# Fitting a minibinder to a BrnT family toxin

The binder covers a patch of a bacterial BrnT family toxin where a helix near the end of the chain lies beside a pair of strands. Hydrophobic side chains fill the middle, with polar and charged groups around the rim.

Target sequence: MIFDWDDLKAESNKSKHGVSFSEAATSFSDPNAIEFLDGKNSDKEDRWILVGLSSKLQLLLIVFVEREEKVIRIVSARKAVKDEINQYFSRIKK

Starting binder, a 92-residue helical miniprotein: NKKYEKLIDELMDLLIELYDLRQEFEEKWEKKKDKDEEYFKQLKELFDKVFKKQFQELIDASKGEFSEKELEEVVKEAKKEVKILKKIVKKI

Structure prediction before any mutation:
Amino acid sequence: MIFDWDDLKAESNKSKHGVSFSEAATSFSDPNAIEFLDGKNSDKEDRWILVGLSSKLQLLLIVFVEREEKVIRIVSARKAVKDEINQYFSRIKK
Amino acid sequence: NKKYEKLIDELMDLLIELYDLRQEFEEKWEKKKDKDEEYFKQLKELFDKVFKKQFQELIDASKGEFSEKELEEVVKEAKKEVKILKKIVKKI
Repeated sequence: MIFDWDDLKAESNKSKHGVSFSEAATSFSDPNAIEFLDGKNSDKEDRWILVGLSSKLQLLLIVFVEREEKVIRIVSARKAVKDEINQYFSRIKK
Repeated sequence: NKKYEKLIDELMDLLIELYDLRQEFEEKWEKKKDKDEEYFKQLKELFDKVFKKQFQELIDASKGEFSEKELEEVVKEAKKEVKILKKIVKKI
């Protein structure tokens, strides 16, 4: 799995949300991560949302696009909010 | 087994409680102006160590490979450590 991103967008995301895309990439190794399609942009490009624990044990919500050849392009990343945290842990119970 | 299911419910509640407690700690810590004092640095190190151990142990236990007795011990220990973490959050 290879990760890619726009460096200016990564800097903006870090400034706005306090989350680096390098940390966000580590959430893709969470075996309990949940993924779903972002309906807002599904007609133009398939954007996906991952909610998963980073290497710092921080639950992140990550917007990404899967490109050719198993490249994951990270678009944005932020800390999960209460409802997303609860959803993540309810899925682990199963 | 109803006892096992109850322990799993308690484990999930503790996971959420631990996570929320770490968020509260980090929010207070970010705003703290005297965090370079040795006393507070030691509280942060203790918090991070206890949190990492307990959170990871509860995550591991949630994967369903623990016996009822092992799960009971993990939940019991986590309850004790949550009390310690709460005291640390109050001190900062």

At the outset, the binder's first helix runs along the target's Lys93, Phe89, Ile85 and Lys82 and hydrogen bonds to the strand segment from Leu57 to Leu59. Its second helix touches the target's Leu53, Leu57 and Phe89.

Nothing here is measured in a laboratory: all structures and outcomes are computed predictions. Each variant carries replacements in the binder and is compared with its parent, the best design up to that point.

## 1. Ser62Leu

With Ser62Leu included, the binder is predicted to track the parent closely. Ser62, on the second helix, only grazes the target's Ile92, whereas leucine rests against both Ile92 and Lys93. The binder's Met12 meanwhile trades those same residues for target Phe89, so the new packing may simply substitute for the old. The parent stays.

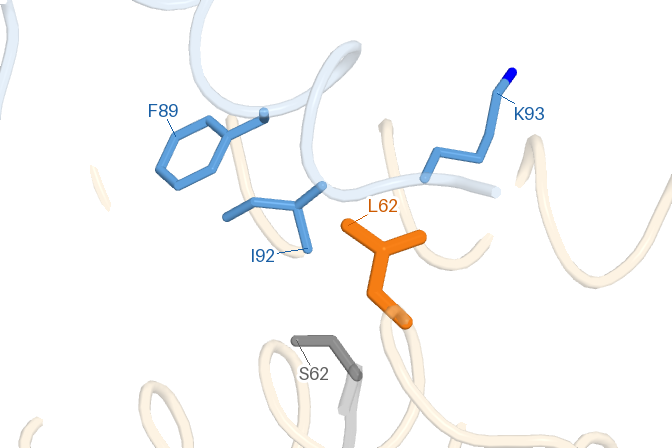
Ser62Leu beside target Phe89, Ile92 and Lys93, with the old side chain in gray, the new one in orange and target residues in blue. Dashes in these pictures mark polar contacts in a single prediction; the description keeps to bonds found in a majority of the models.

## 2. Arg22Glu

For the Arg22Glu variant, predicted affinity declines sharply. Arg22, on the first helix, hydrogen bonds to the backbone of target Leu57; with glutamate, no reliable bound arrangement emerges. Arginine can donate a hydrogen bond to a backbone carbonyl and the shorter, negative glutamate cannot, which plausibly explains the loss. Arg22 is retained.

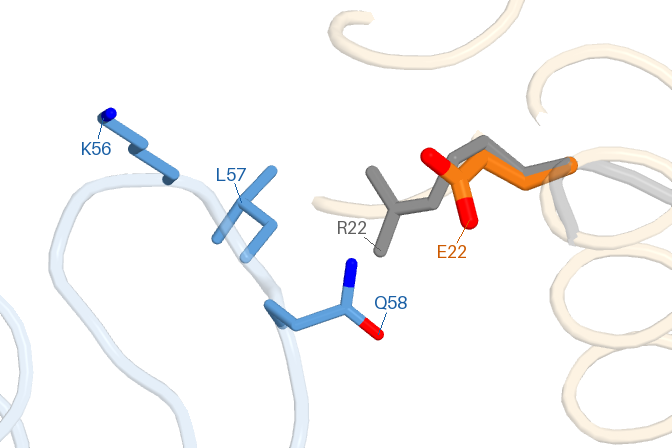
Arg22Glu, laid onto the earlier design's pose, near target Lys56, Leu57 and Gln58.

## 3. Phe55Lys

As I read the prediction, Phe55Lys is a large gain for binding. Phe55, on the second helix, lies against the target's Leu53, Leu57 and Phe89. Lysine keeps the Leu53 contact, packs against target Asn32, Tyr88 and Ile92, hydrogen bonds to Asn32 and Tyr88, and forms a salt bridge with Asp30. The binder's Phe51 also gains contact with target Leu53.

Lysine seems to suit this boundary between nonpolar and polar surface: its hydrocarbon stem can pack while its charged tip reaches partners that a phenyl ring cannot hydrogen bond to. This variant becomes the parent.

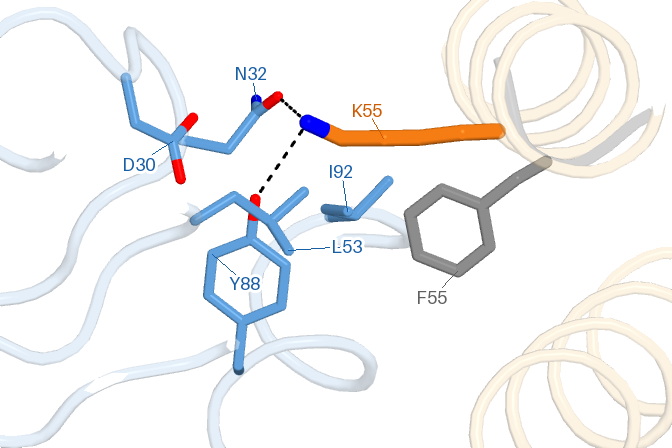
Phe55Lys, with the old binder laid onto the new pose, among target Asp30, Asn32, Leu53, Tyr88 and Ile92.

## 4. Phe51Asp + Leu58Phe

With Phe51Asp + Leu58Phe in place, modelled binding is far weaker than for the parent. Both sites are on the second helix, where Phe51 covers the target's Leu53 and Phe89, and Leu58 meets its Ile92. The variant has no dependable placement on the target. Burying aspartate against nonpolar groups is probably costly, but a ring at 58 could also crowd the interface. Neither replacement is kept.

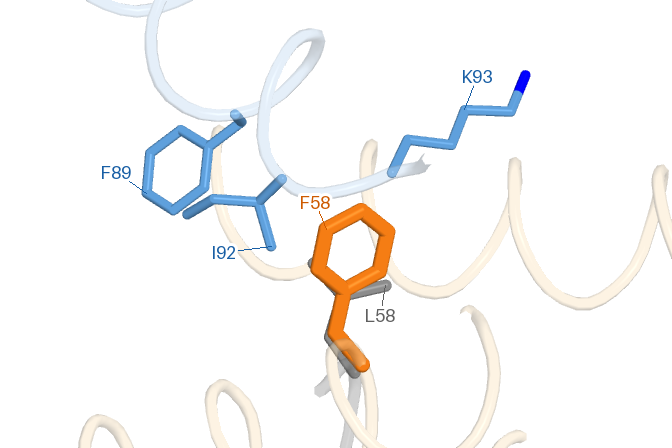
Leu58Phe near target Phe89, Ile92 and Lys93.

## 5. Ile8Lys + Asp9Ser + Ser67Thr

Binding-wise, the Ile8Lys + Asp9Ser + Ser67Thr variant is predicted to be badly impaired. In the parent's first helix, Ile8 leans on target Lys93 and Asp9 forms a salt bridge with it; loop residue Ser67 has no lasting target contact. The variant's position is too uncertain to read contacts from. Removing a negative charge while adding a positive one beside Lys93 may be unfavorable, though the effects cannot be separated. The parent stands.

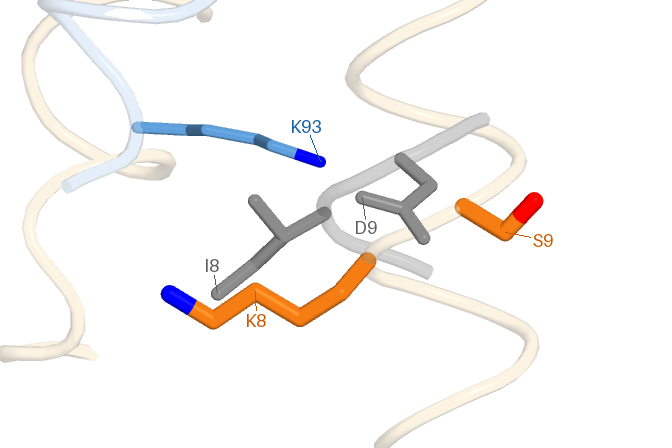
Asp9Ser and Ile8Lys, laid onto the earlier design's pose, beside target Lys93.

## 6. Ile8Lys + Lys55Phe + Ser62Ala

Summary for Ile8Lys + Lys55Phe + Ser62Ala: a large predicted setback. Phenylalanine at 55 packs against target Leu53 and Phe89 but gives up lysine's polar links to Asp30, Asn32 and Tyr88. The binder's Lys8 only brushes target Lys93, Ala62 loses serine's hydrogen bond to that residue's backbone, and Phe51 loses its packing. Given variant 3, the reversal at 55 is the likeliest cause, although the others may contribute. All are discarded.

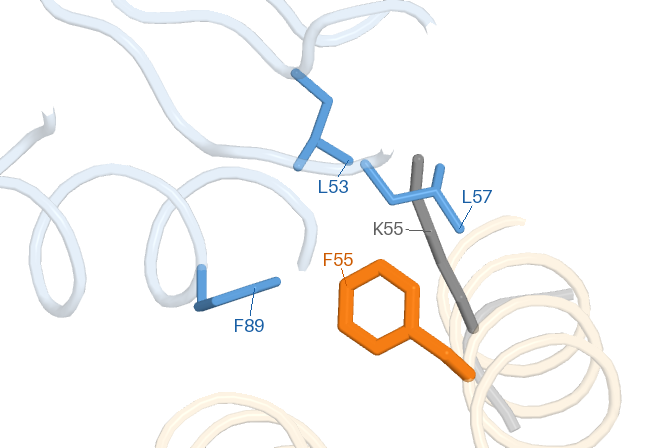
Lys55Phe, with the old binder laid onto the new pose, near target Leu53, Leu57 and Phe89.

## 7. Lys91Asn

A binder carrying Lys91Asn is expected to perform much like the parent. Position 91 is on the third helix, and neither side chain makes a persistent contact with the target, consistent with the lack of effect. Lys91 stays.

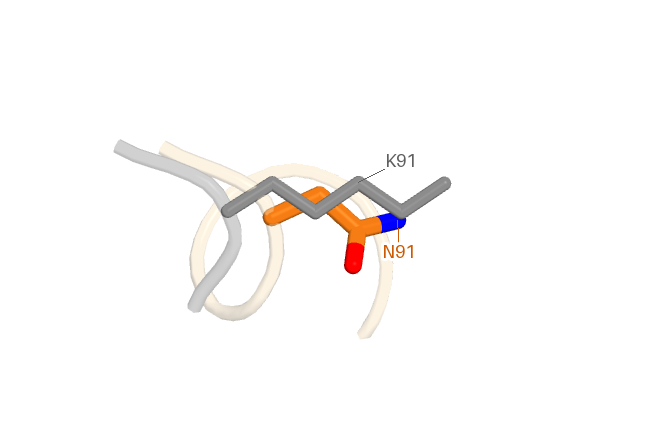
Lys91Asn, with no target residue close enough to be drawn.

## 8. Asp20Glu + Lys52Leu

For the Asp20Glu + Lys52Leu variant, computed affinity improves. Asp20, on the first helix, hardly reaches the target's Lys82 and Ile85 in the parent. Glutamate, a methylene longer, packs against Lys82 and forms a salt bridge with it. On the second helix, leucine at 52 touches target Leu57 as lysine did, but offers a wholly nonpolar partner.

Either replacement could account for the gain, which comes even though the binder's Lys55 loses its salt bridge to target Asp30 and its hydrogen bond to Tyr88. Both are carried forward.

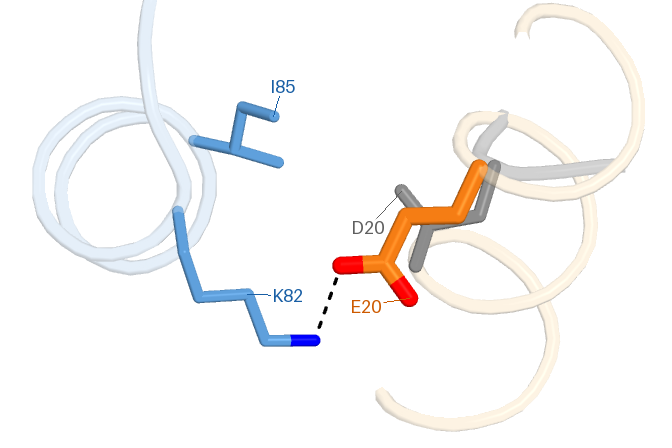
Asp20Glu beside target Lys82 and Ile85.

## 9. Phe51Met

To my eye, the prediction makes Phe51Met a large loss for binding. Phe51 packs against the target's Leu53 and Phe89, while methionine merely skims Leu57. The binder's Tyr19 also loses its hydrogen bond to target Gln58, and Lys55 regaining its links to Asp30 and Tyr88 does not compensate. Together with variant 4, this suggests the site needs a broad, rigid ring and that hydrophobicity alone is insufficient. Phe51 remains.

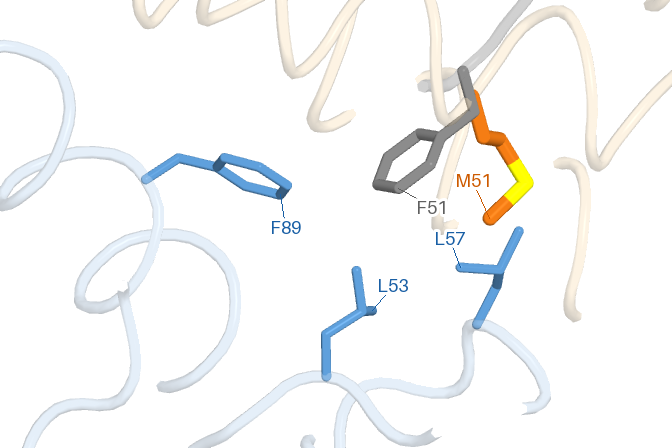
Phe51Met near target Leu53, Leu57 and Phe89.

## 10. Ser62Ala

With Ser62Ala in place, predicted binding is about the same as for the parent. Alanine still touches target Lys93 but lacks the hydroxyl that bonded to its backbone, while the binder's Lys55 recovers its hydrogen bond to target Tyr88. The serine's bond appears dispensable, perhaps because water can take its place. The parent is unchanged.

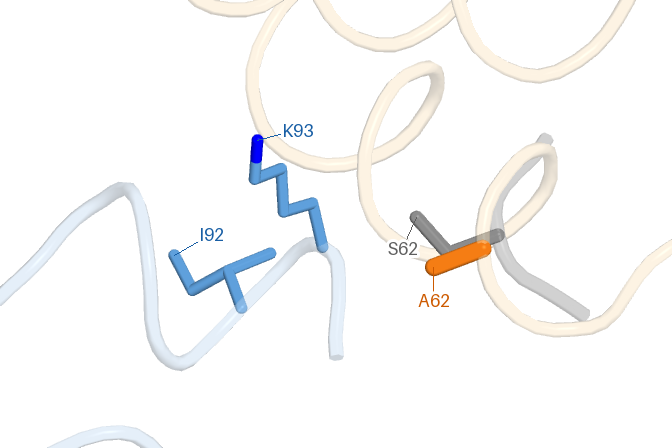
Ser62Ala beside target Ile92 and Lys93.

## 11. Glu26Asn + Phe40Tyr + Ser62Ala

In binding terms, the Glu26Asn + Phe40Tyr + Ser62Ala variant is modelled as severely impaired. In the parent, Glu26 on the first helix only grazes target Gln58, and Phe40 on the second makes no regular target contact. The variant finds no convincing way to dock. Ser62Ala alone is neutral, so suspicion falls on the other replacements or the combination, but the contacts offer no explanation. None is adopted.

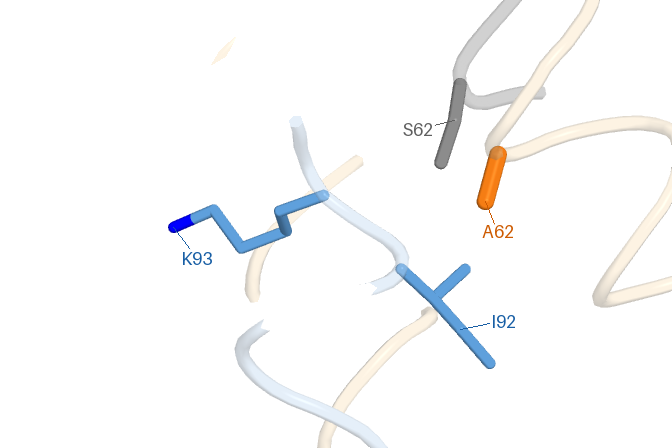
Ser62Ala near target Ile92 and Lys93.

## 12. Ile8Tyr + Met12Gln + Ser62Met

The verdict on Ile8Tyr + Met12Gln + Ser62Met is a major predicted setback. All these binder positions touch target Lys93 in the parent, and Met12, on the first helix, also covers Phe89 and Ser90. No trustworthy complex emerges for the variant. Polar glutamine may be a poor substitute for methionine against the Phe89 ring, though added bulk at 8 and 62 could matter too. The parent is kept.

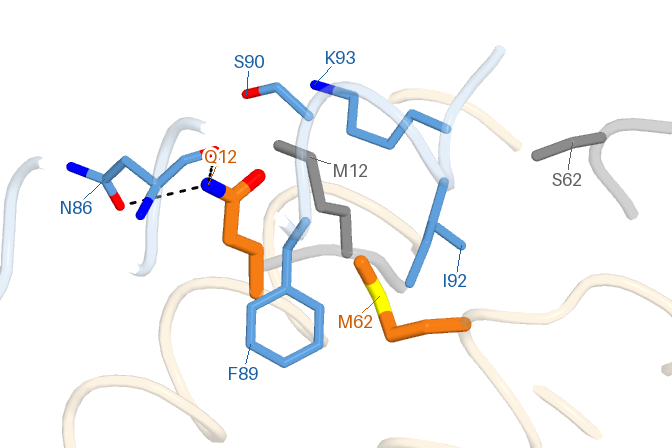
Met12Gln and Ser62Met near target Asn86, Phe89, Ser90, Ile92 and Lys93.

## 13. Ile8Lys + Leu11His + Leu85His

Provided Ile8Lys + Leu11His + Leu85His is included, the binder is predicted to outbind the parent. Lys8 preserves isoleucine's packing against target Lys93 and adds a hydrogen bond to its backbone. Binder positions 11 and 85, on the first and third helices, have no stable target contact before or after. Elsewhere, the binder's Asp9 gains packing against target Lys93, Ile16 meets target Ile85, and Lys55 bonds to target Tyr88.

Lys8 is a tempting explanation, but it also appears in the much poorer variants 5 and 6. Any benefit may depend on keeping Asp9 and Lys55, and the histidines could act indirectly. The whole set enters the new parent.

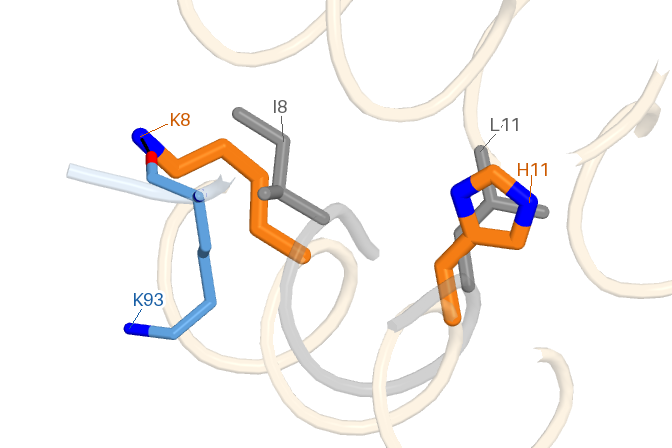
Ile8Lys and Leu11His near target Lys93.

## 14. Leu15Thr + Leu58Ile + Ser62Thr

For the Leu15Thr + Leu58Ile + Ser62Thr variant, expected affinity declines. Thr15, on the first helix, still touches target Phe89; Ile58 adds Phe89 to leucine's contacts with Ile92 and Lys93; and Thr62 bonds to the target backbone at Lys93 instead of Ile92. However, the binder's Lys8 loses its backbone hydrogen bond, and Asp9 and Met12 lose some packing. Each new side chain branches at the beta carbon, which helices tend to disfavor, so a subtly poorer fit is plausible. The parent stays.

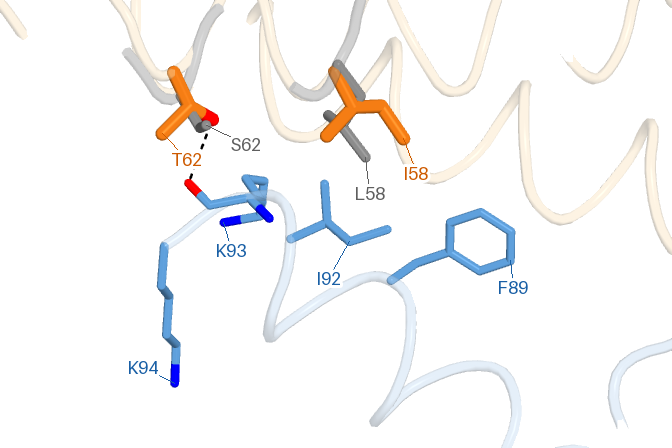
Leu58Ile and Ser62Thr beside target Phe89, Ile92, Lys93 and Lys94.

## 15. Tyr19Phe + Glu20Phe + Leu58Met

The way I see it, Tyr19Phe + Glu20Phe + Leu58Met is a heavy loss for predicted binding. Phe19 keeps tyrosine's packing against target Leu59 and Ile85 and adds Phe89, but loses the hydrogen bonds to Gln58 and the Leu59 backbone. Phe20 touches target Ile85 and forfeits the Lys82 salt bridge. Met58 keeps target Ile92 and trades Lys93 for Phe89. The extra nonpolar contact, along with a new bond from binder Glu26 to target Gln58, apparently cannot repay the lost polar pairings, though no single replacement can be blamed. These are dropped.

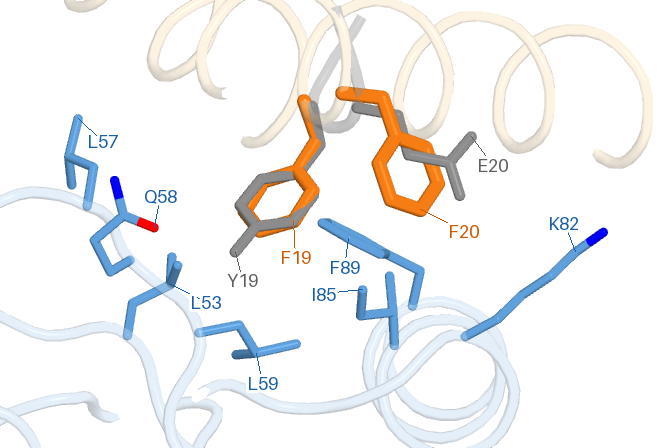
Tyr19Phe and Glu20Phe near target Gln58, Leu59, Lys82, Ile85 and Phe89.

## 16. Ser62Ala

With Ser62Ala in the current parent, modelled binding holds about level. Serine here hydrogen bonds to the backbone of target Ile92; alanine loses that bond but still rests against Lys93. As in variant 10, the hydroxyl seems to add little. Ser62 is retained.

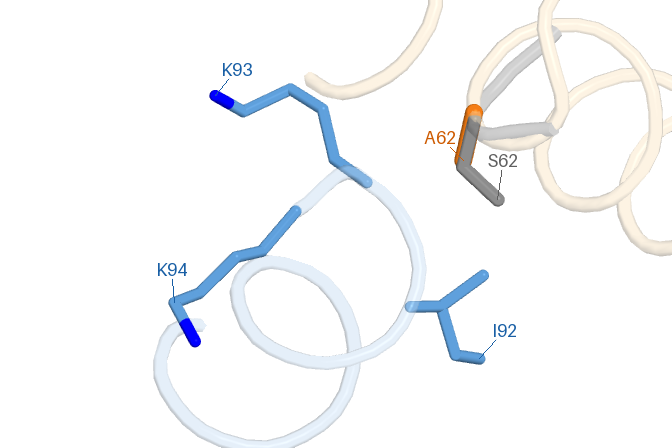
Ser62Ala beside target Ile92, Lys93 and Lys94.

## The resulting design

The best design is variant 13, which carries Ile8Lys + Leu11His + Asp20Glu + Lys52Leu + Phe55Lys + Leu85His. It is predicted to bind far better than the starting design, with a confidently modelled interface.

Final sequence: NKKYEKLKDEHMDLLIELYELRQEFEEKWEKKKDKDEEYFKQLKELFDKVFLKQKQELIDASKGEFSEKELEEVVKEAKKEVKIHKKIVKKI

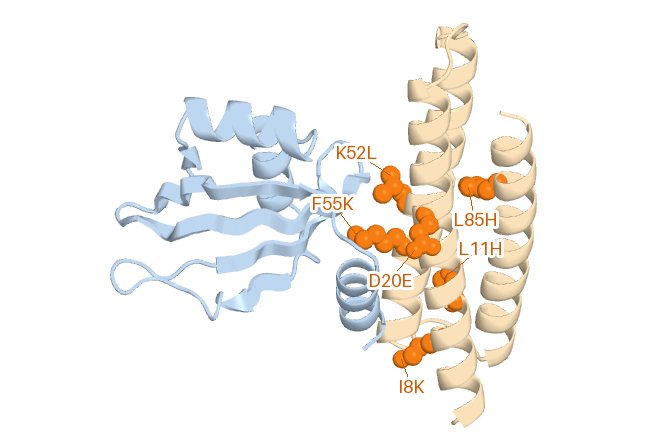
The whole final complex, with the target in pale blue, the binder in pale orange and side chains that differ from the start as orange spheres.

## What this target wants from a binder

The predictions favor a nonpolar center with long polar side chains at its edges. Single replacements give the clearest evidence: the binder does best with phenylalanine at 51 against target Leu53 and Phe89, arginine at 22 bonding to the target's Leu57 backbone, and lysine at 55 reaching target Asn32 and Tyr88.

Grouped replacements give softer support for the rest. They favor keeping the binder's Met12, Leu15 and Leu58 over target Phe89 and Ile92, Leu52 against target Leu57, and the Tyr19 hydroxyl by target Gln58 and Leu59. They also favor Glu20 opposite target Lys82, and Asp9, accompanied by Lys8, at target Lys93.

Binder positions 62 and 91 tolerate the single replacements tried, without gaining from them. The predictions argue against an acid at 22, losing the ring at 51, returning to phenylalanine at 55, and trading the rim's polar pairings for hydrophobic bulk.